Designing a minibinder against a cyanobacterial VapC45 PIN-like domain

Our target was a VapC45 PIN-like domain-containing protein from Cyanophyceae, possibly just one domain of it: MSKQGDVVFFIDWSISQRSVPDALRLAGATVETHLDHFPPETADVDWLPAVSERGWIVLTKDEAIGRRPNEVAAIARSGARVFILASGNLTREQMANVFVATREKLEKFAQSNPAPFIAKVYKDGKILLWRNRTQLLKIVRQPGL

We started from this 81-residue minibinder: QSFFRLMRRQLRRLLSASQRAEFIRAFARALDREERRYDEHGHGHRRHLSSRDLYRLFDRLFRRFLSTHGLPEEQHEDHQQ

Predicted complex (target, then binder):
Amino acid sequence: MSKQGDVVFFIDWSISQRSVPDALRLAGATVETHLDHFPPETADVDWLPAVSERGWIVLTKDEAIGRRPNEVAAIARSGARVFILASGNLTREQMANVFVATREKLEKFAQSNPAPFIAKVYKDGKILLWRNRTQLLKIVRQPGL
Amino acid sequence: QSFFRLMRRQLRRLLSASQRAEFIRAFARALDREERRYDEHGHGHRRHLSSRDLYRLFDRLFRRFLSTHGLPEEQHEDHQQ
Repeated sequence: MSKQGDVVFFIDWSISQRSVPDALRLAGATVETHLDHFPPETADVDWLPAVSERGWIVLTKDEAIGRRPNEVAAIARSGARVFILASGNLTREQMANVFVATREKLEKFAQSNPAPFIAKVYKDGKILLWRNRTQLLKIVRQPGL
Repeated sequence: QSFFRLMRRQLRRLLSASQRAEFIRAFARALDREERRYDEHGHGHRRHLSSRDLYRLFDRLFRRFLSTHGLPEEQHEDHQQ
């Protein structure tokens, strides 16, 4: 019998280190946090490979992680799976509500889309692929130091 | 982990699916208030709820939720010791 909650979400510093993780845990998700694993000043390019190696799926609200060349390259090179909460001006309570409501959809999306990817999550529960595997691997193969 | 499994079991036993969703929203609100207080003190002087304090917060909110919704508390024994 397949296990419930076999996906592990990693919540970065941009979202919440207590309220969103614990709401997701109460809803049945397995969650790890930046606070528990890395010093607060750890750069995205350093924790992204570590998280990806563990197979953890990233939840962030920092859309710039999908635009900044060094972070995009880190996502692409490490095989990371990243969900960006793209709806602005949400409180931590509202962010928790979105992630709790979409938890099963996020898991299914990650199973259906090959890594690496970057997808956007909206407050209405919509999930849209932003950068797929082909696009991300193409970026890594271009010399863009 | 075991704290959240225990809490989820209590919610499933006593609340409907819609009531569980409502409670989780209330729980997230309470945690947001605690996390805002933490942010105001800065990262160098963090105040975190211990697992014990987290469970006590859950229990207080859950008892209030049951009372507000006119639901019985199953945690107490009936009138036996």

The site spanned the target's S16 to G28 and a helical stretch from R92 to V100, with L35 at its edge. The binder's first two helices met around the target's L26, and its second helix continued past the target's S19, R92 and E93. All the structures and binding outcomes you will meet here were computed, and none was measured. Each design was made from the running best and compared with it.

We began in the binder's second helix with D32E and E35L, and the predicted binding verdict was strongly unfavorable. D32 and E35 had both formed salt bridges with the target's R92, and E35 had also hydrogen-bonded to S16, Q17 and S19. Leucine can do neither job, and glutamate lengthened position 32. The variant could not be placed reliably on the target, and either substitution might have been responsible.

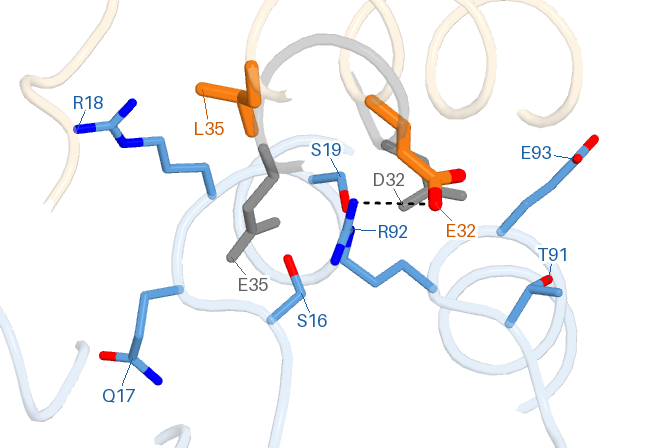
E35L and D32E are shown near the target's S16, S19 and R92, with old side chains gray, new ones orange and target residues blue. In every panel, a dashed line is a polar contact in that particular model; the text counts only contacts that most of the models share.

The A28H variant, in the same helix, was expected to bind far more weakly than the running best. The alanine had just grazed the target's S19, A23, E93 and A96, and with histidine no dependable complex emerged. I would infer that the space was too tight for a ring.

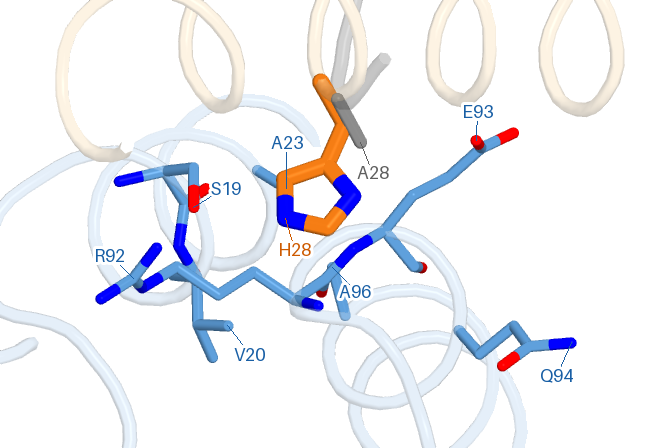
A28H is overlaid on the earlier design's pose, among the target's S19, A23, E93 and A96.

With E35H alone, predicted binding went down sharply. The binding geometry became uncertain, so we could not read off new contacts. Histidine is polar, but it lacks the negative charge with which glutamate had paired with the target's R92, and it may have been unable to replace the hydrogen bonds to S16 and S19.

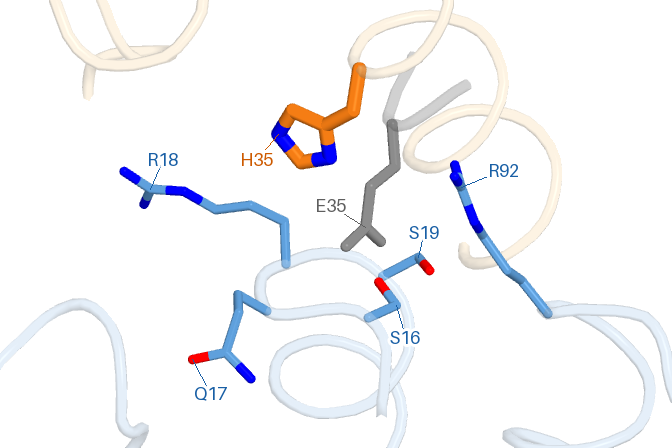
E35H is shown beside the target's S16, R18, S19 and R92.

According to the prediction, the variant with E35Y and L49F bound about as well as the running best, which we kept. Tyrosine gave up glutamate's contacts with the target's serines and R92, but lay against R18 and hydrogen-bonded to it. In the binder's loop, F49 preserved leucine's backbone hydrogen bond to R18, while the binder's D39 lost its bridge to R92. So glutamate was replaceable in this pairing, perhaps because tyrosine found another hold.

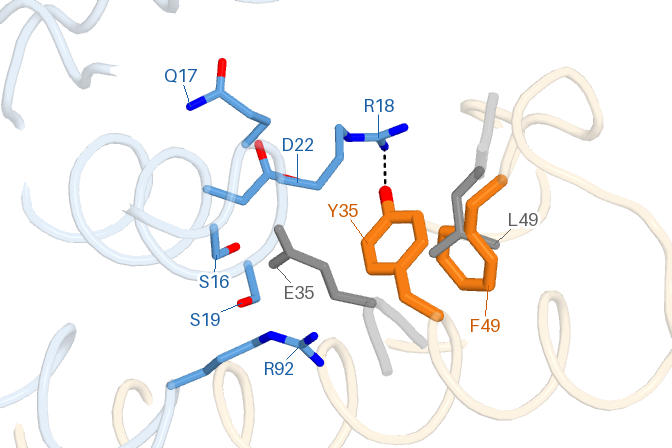
E35Y and L49F are shown with the target's S16, R18, S19 and R92.

For F58I, in the binder's third helix, the computed affinity was higher, and this became the running best. Phenylalanine had only brushed the target's L26, and isoleucine made no lasting contact. Elsewhere, the binder's F27 gained packing against A23, while its M7 eased away from L26. Any benefit was probably indirect, perhaps through how the binder's helices settled together.

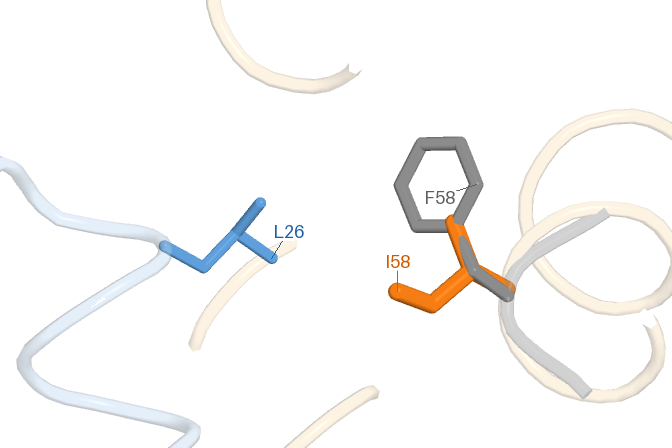
F58I is shown near the target's L26.

L31D, back in the second helix, was predicted to be a major setback. Leucine had rested against the target's S19 and D22. Aspartate stayed on S19 and gained a salt bridge and a backbone hydrogen bond with R18, but put a negative charge beside D22. That repulsion and the lost hydrophobic surface plausibly outweighed the gains.

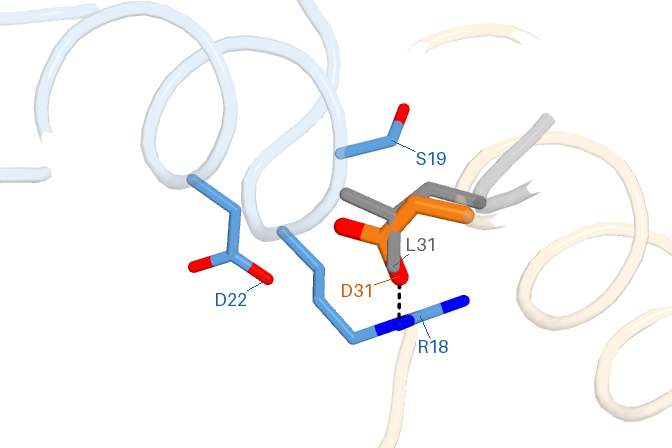
L31D is shown among the target's R18, S19 and D22.

When we looked at M7L with D32Q, the modelled verdict on binding was heavily unfavorable. In the first helix, leucine packed against the target's L26, which methionine had scarcely reached. Glutamine hydrogen-bonded to T91 and the backbone of R92 and E93, and removed a repulsion with E93, but surrendered the R92 salt bridge. That charge may have mattered more, though the substitutions were not separated.

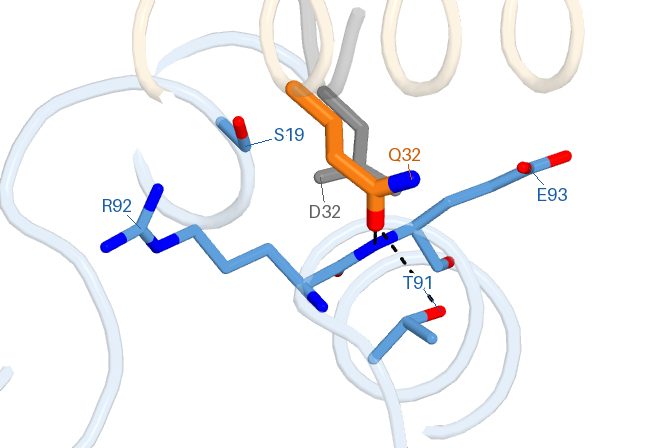
D32Q is shown beside the target's T91, R92 and E93.

The L11R variant was expected to show much weaker binding than the running best. This first-helix leucine had pressed against the target's L26, and with arginine no trustworthy arrangement was found. A charged side chain was presumably a poor fit for that greasy patch.

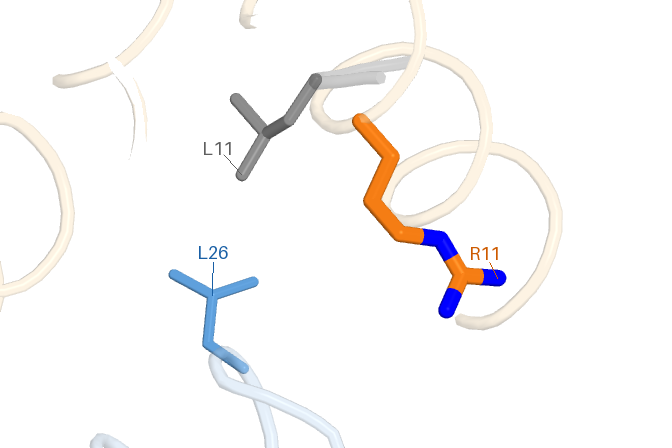
L11R is superimposed on the earlier design's pose, next to the target's L26.

With F4N and F23Y together, computed binding fell steeply. F4, in the first helix, had covered the target's D22, R25 and L26, and F23, in the second, had also touched L26. The variant had no clear docking position. Both substitutions added polarity around that leucine, and one also removed a ring, so either could have hurt.

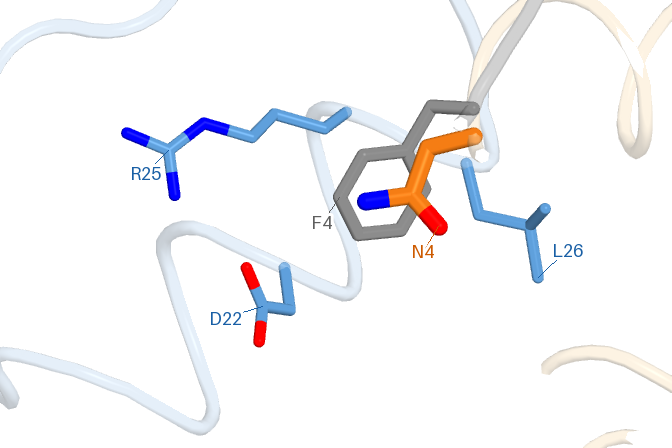
F4N is laid over the earlier design's pose, with the target's D22, R25 and L26.

By the prediction, the variant carrying F23V and H48I bound far worse than the running best. F23 had leaned on the target's L26, whereas H48, in the loop, had hardly met R18. Again the complex was too uncertain to interpret. Shrinking F23 may have left a hole beside L26, but I cannot rule out the loop substitution.

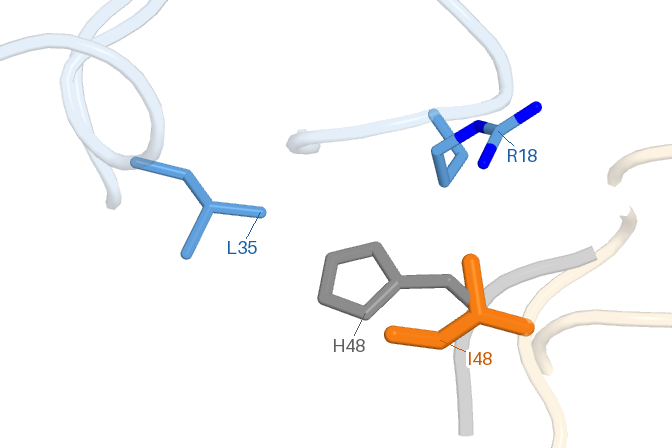
H48I is shown with the target's R18 and L35.

For F27V with R36D, both in the second helix, the modelled affinity was much lower. Phenylalanine had spanned the target's D22, A23 and L26, and valine reached only L26. Aspartate formed a salt bridge with R92, which arginine had merely skimmed. That bridge and other new contacts did not rescue the design, and the lost aromatic surface was a reasonable suspect.

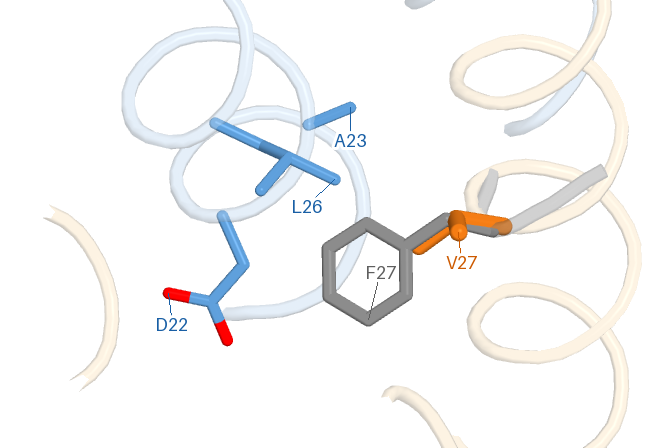
F27V is shown against the target's D22, A23 and L26.

R36D paired with D39Q was predicted to be a setback, though a less severe one. D36 again bridged to the target's R92, but glutamine gave up the bridge from position 39, further along the helix. Moving the acid evidently did not pay, and since both pairings included R36D, that substitution may itself have carried a cost.

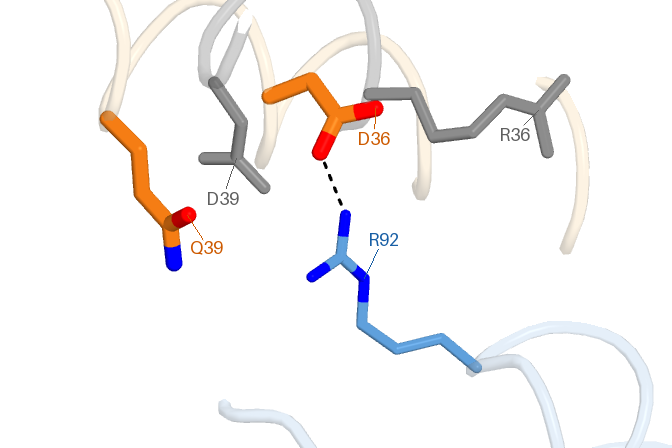
R36D and D39Q are shown near the target's R92.

For R29Y, the predicted binding verdict was unfavorable. This second-helix arginine had both packed against the target's E93 and formed a salt bridge with it. Tyrosine kept only the packing, which suggested that the positive charge was useful.

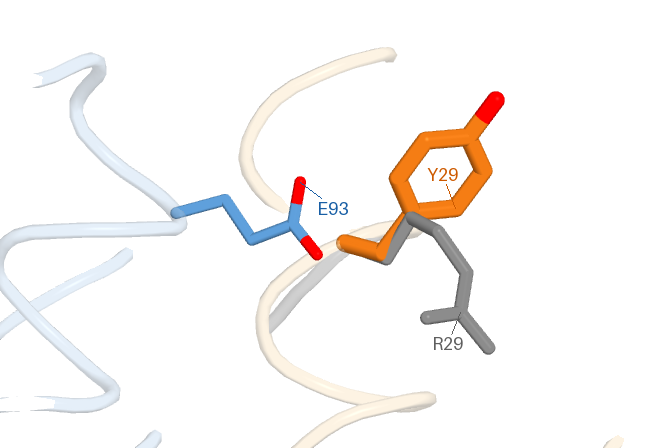
R29Y is shown beside the target's E93.

The variant with R8L and L49I was expected to bind much less strongly than the running best. From the first helix, R8 had hydrogen-bonded to the backbone of the target's R25 and lain across L26 and G28, while L49 had bonded to R18 through its own backbone. No reliable complex was obtained. A leucine side chain cannot supply arginine's hydrogen bond, though the branched isoleucine might also have disturbed the loop.

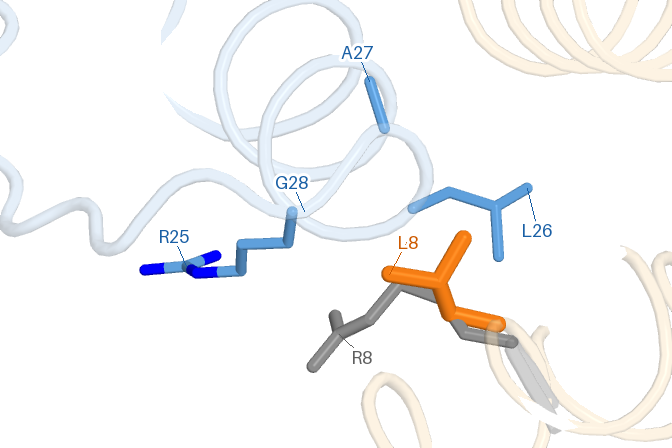
R8L is shown along the target's R25, L26, A27 and G28.

With L31F, predicted binding dropped a long way. Leucine had fitted against the target's S19 and D22, but with phenylalanine the binder's placement was unresolved. The ring was probably too bulky, so hydrophobic character alone did not seem enough here.

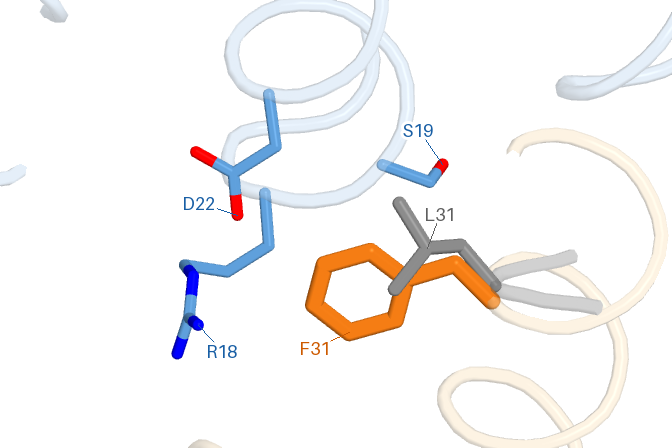
L31F is shown with the target's R18, S19 and D22.

According to the prediction, the variant with F4W and L54I bound better, and we carried both substitutions forward in a new running best. Tryptophan covered the target's D22, R25 and L26, as phenylalanine had, but with a broader ring. In the third helix, isoleucine packed against R18, where leucine had made only glancing contact. Either or both could have helped.

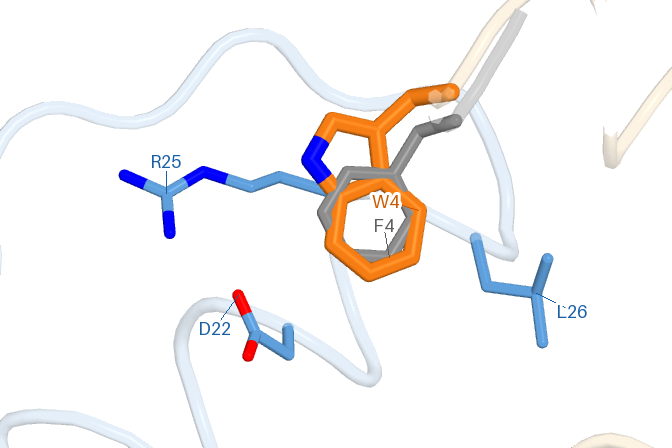
F4W is shown against the target's D22, R25 and L26.

The computed affinity of R29I was far lower than that of the running best. Like tyrosine earlier, isoleucine still touched the target's E93 but lost the salt bridge. Two different uncharged replacements now pointed to the value of that charge pair.

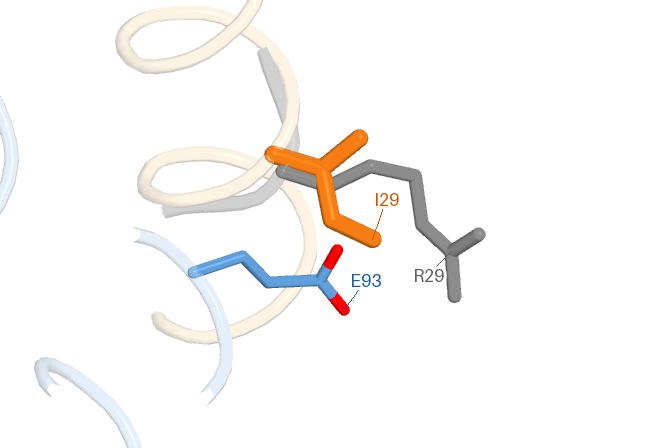
R29I is shown next to the target's E93.

L31V with S51D was predicted to be an improvement, and it became the running best. Leucine had contacted the target's S19, including through a backbone hydrogen bond, whereas valine packed against both R18 and S19. In the third helix, serine had had no consistent partner, and aspartate formed a salt bridge with R18. The binder's D32 also gained a hydrogen bond to the E93 backbone, and its I58 reached L26. Position 51 may have offered an acid access to R18 without the repulsion from D22 seen at position 31, but neither substitution was tested alone.

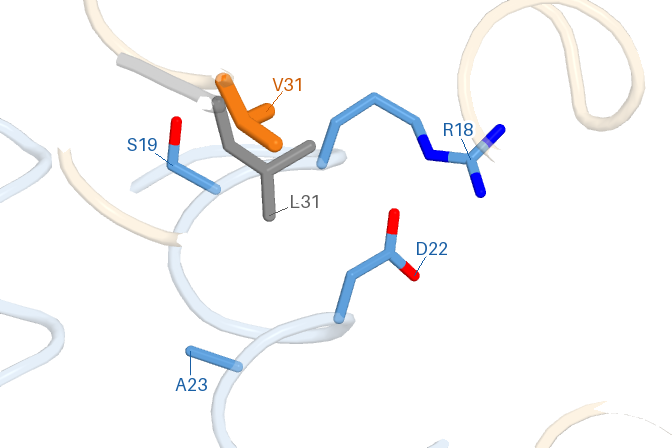
L31V is shown among the target's R18, S19, D22 and A23.

That design was the best overall. It carried F4W, L31V, S51D, L54I and F58I, had a confidently modelled interface, and was predicted to bind far better than the start. Here is its sequence: QSFWRLMRRQLRRLLSASQRAEFIRAFARAVDREERRYDEHGHGHRRHLSDRDIYRLIDRLFRRFLSTHGLPEEQHEDHQQ

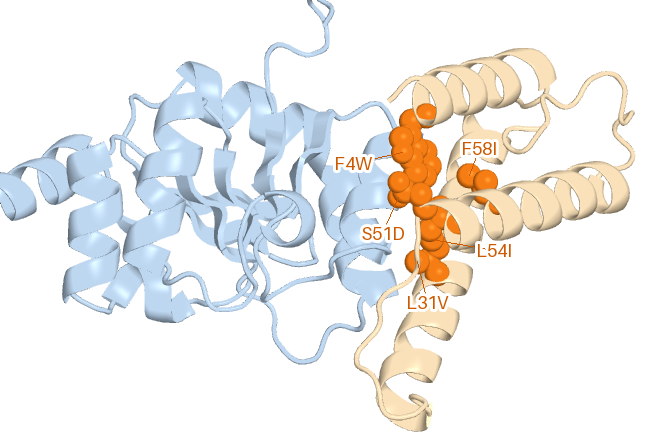
The whole final complex is shown with the target pale blue, the binder pale orange, and side chains that differ from the start as orange spheres.

So what does this target want? The predictions favored a hydrophobic collar around its L26, built from the binder's L11, I24 and aromatics at 4, 23 and 27, with R8 bonding to the nearby backbone. They favored alanine over histidine at binder position 28, a modest aliphatic side chain at 31, and isoleucine over phenylalanine at 58. They also favored matched charges: the binder's R29 facing the target's E93, its acids at 32, 35 and 39 facing R92, and its D51 facing R18, supported by I54 and the loop backbone. At 35, tyrosine was tolerated alongside L49F, while histidine was not.

The predictions argued against shrinking the collar or making it more polar, although most of that evidence came from paired substitutions. They also argued against rings at 28 or 31, an acid at 31 beside the target's D22, and removing the charge at 29. And I would be wary of taking a new salt bridge as progress in itself, because several designs gained one and were still predicted to bind worse.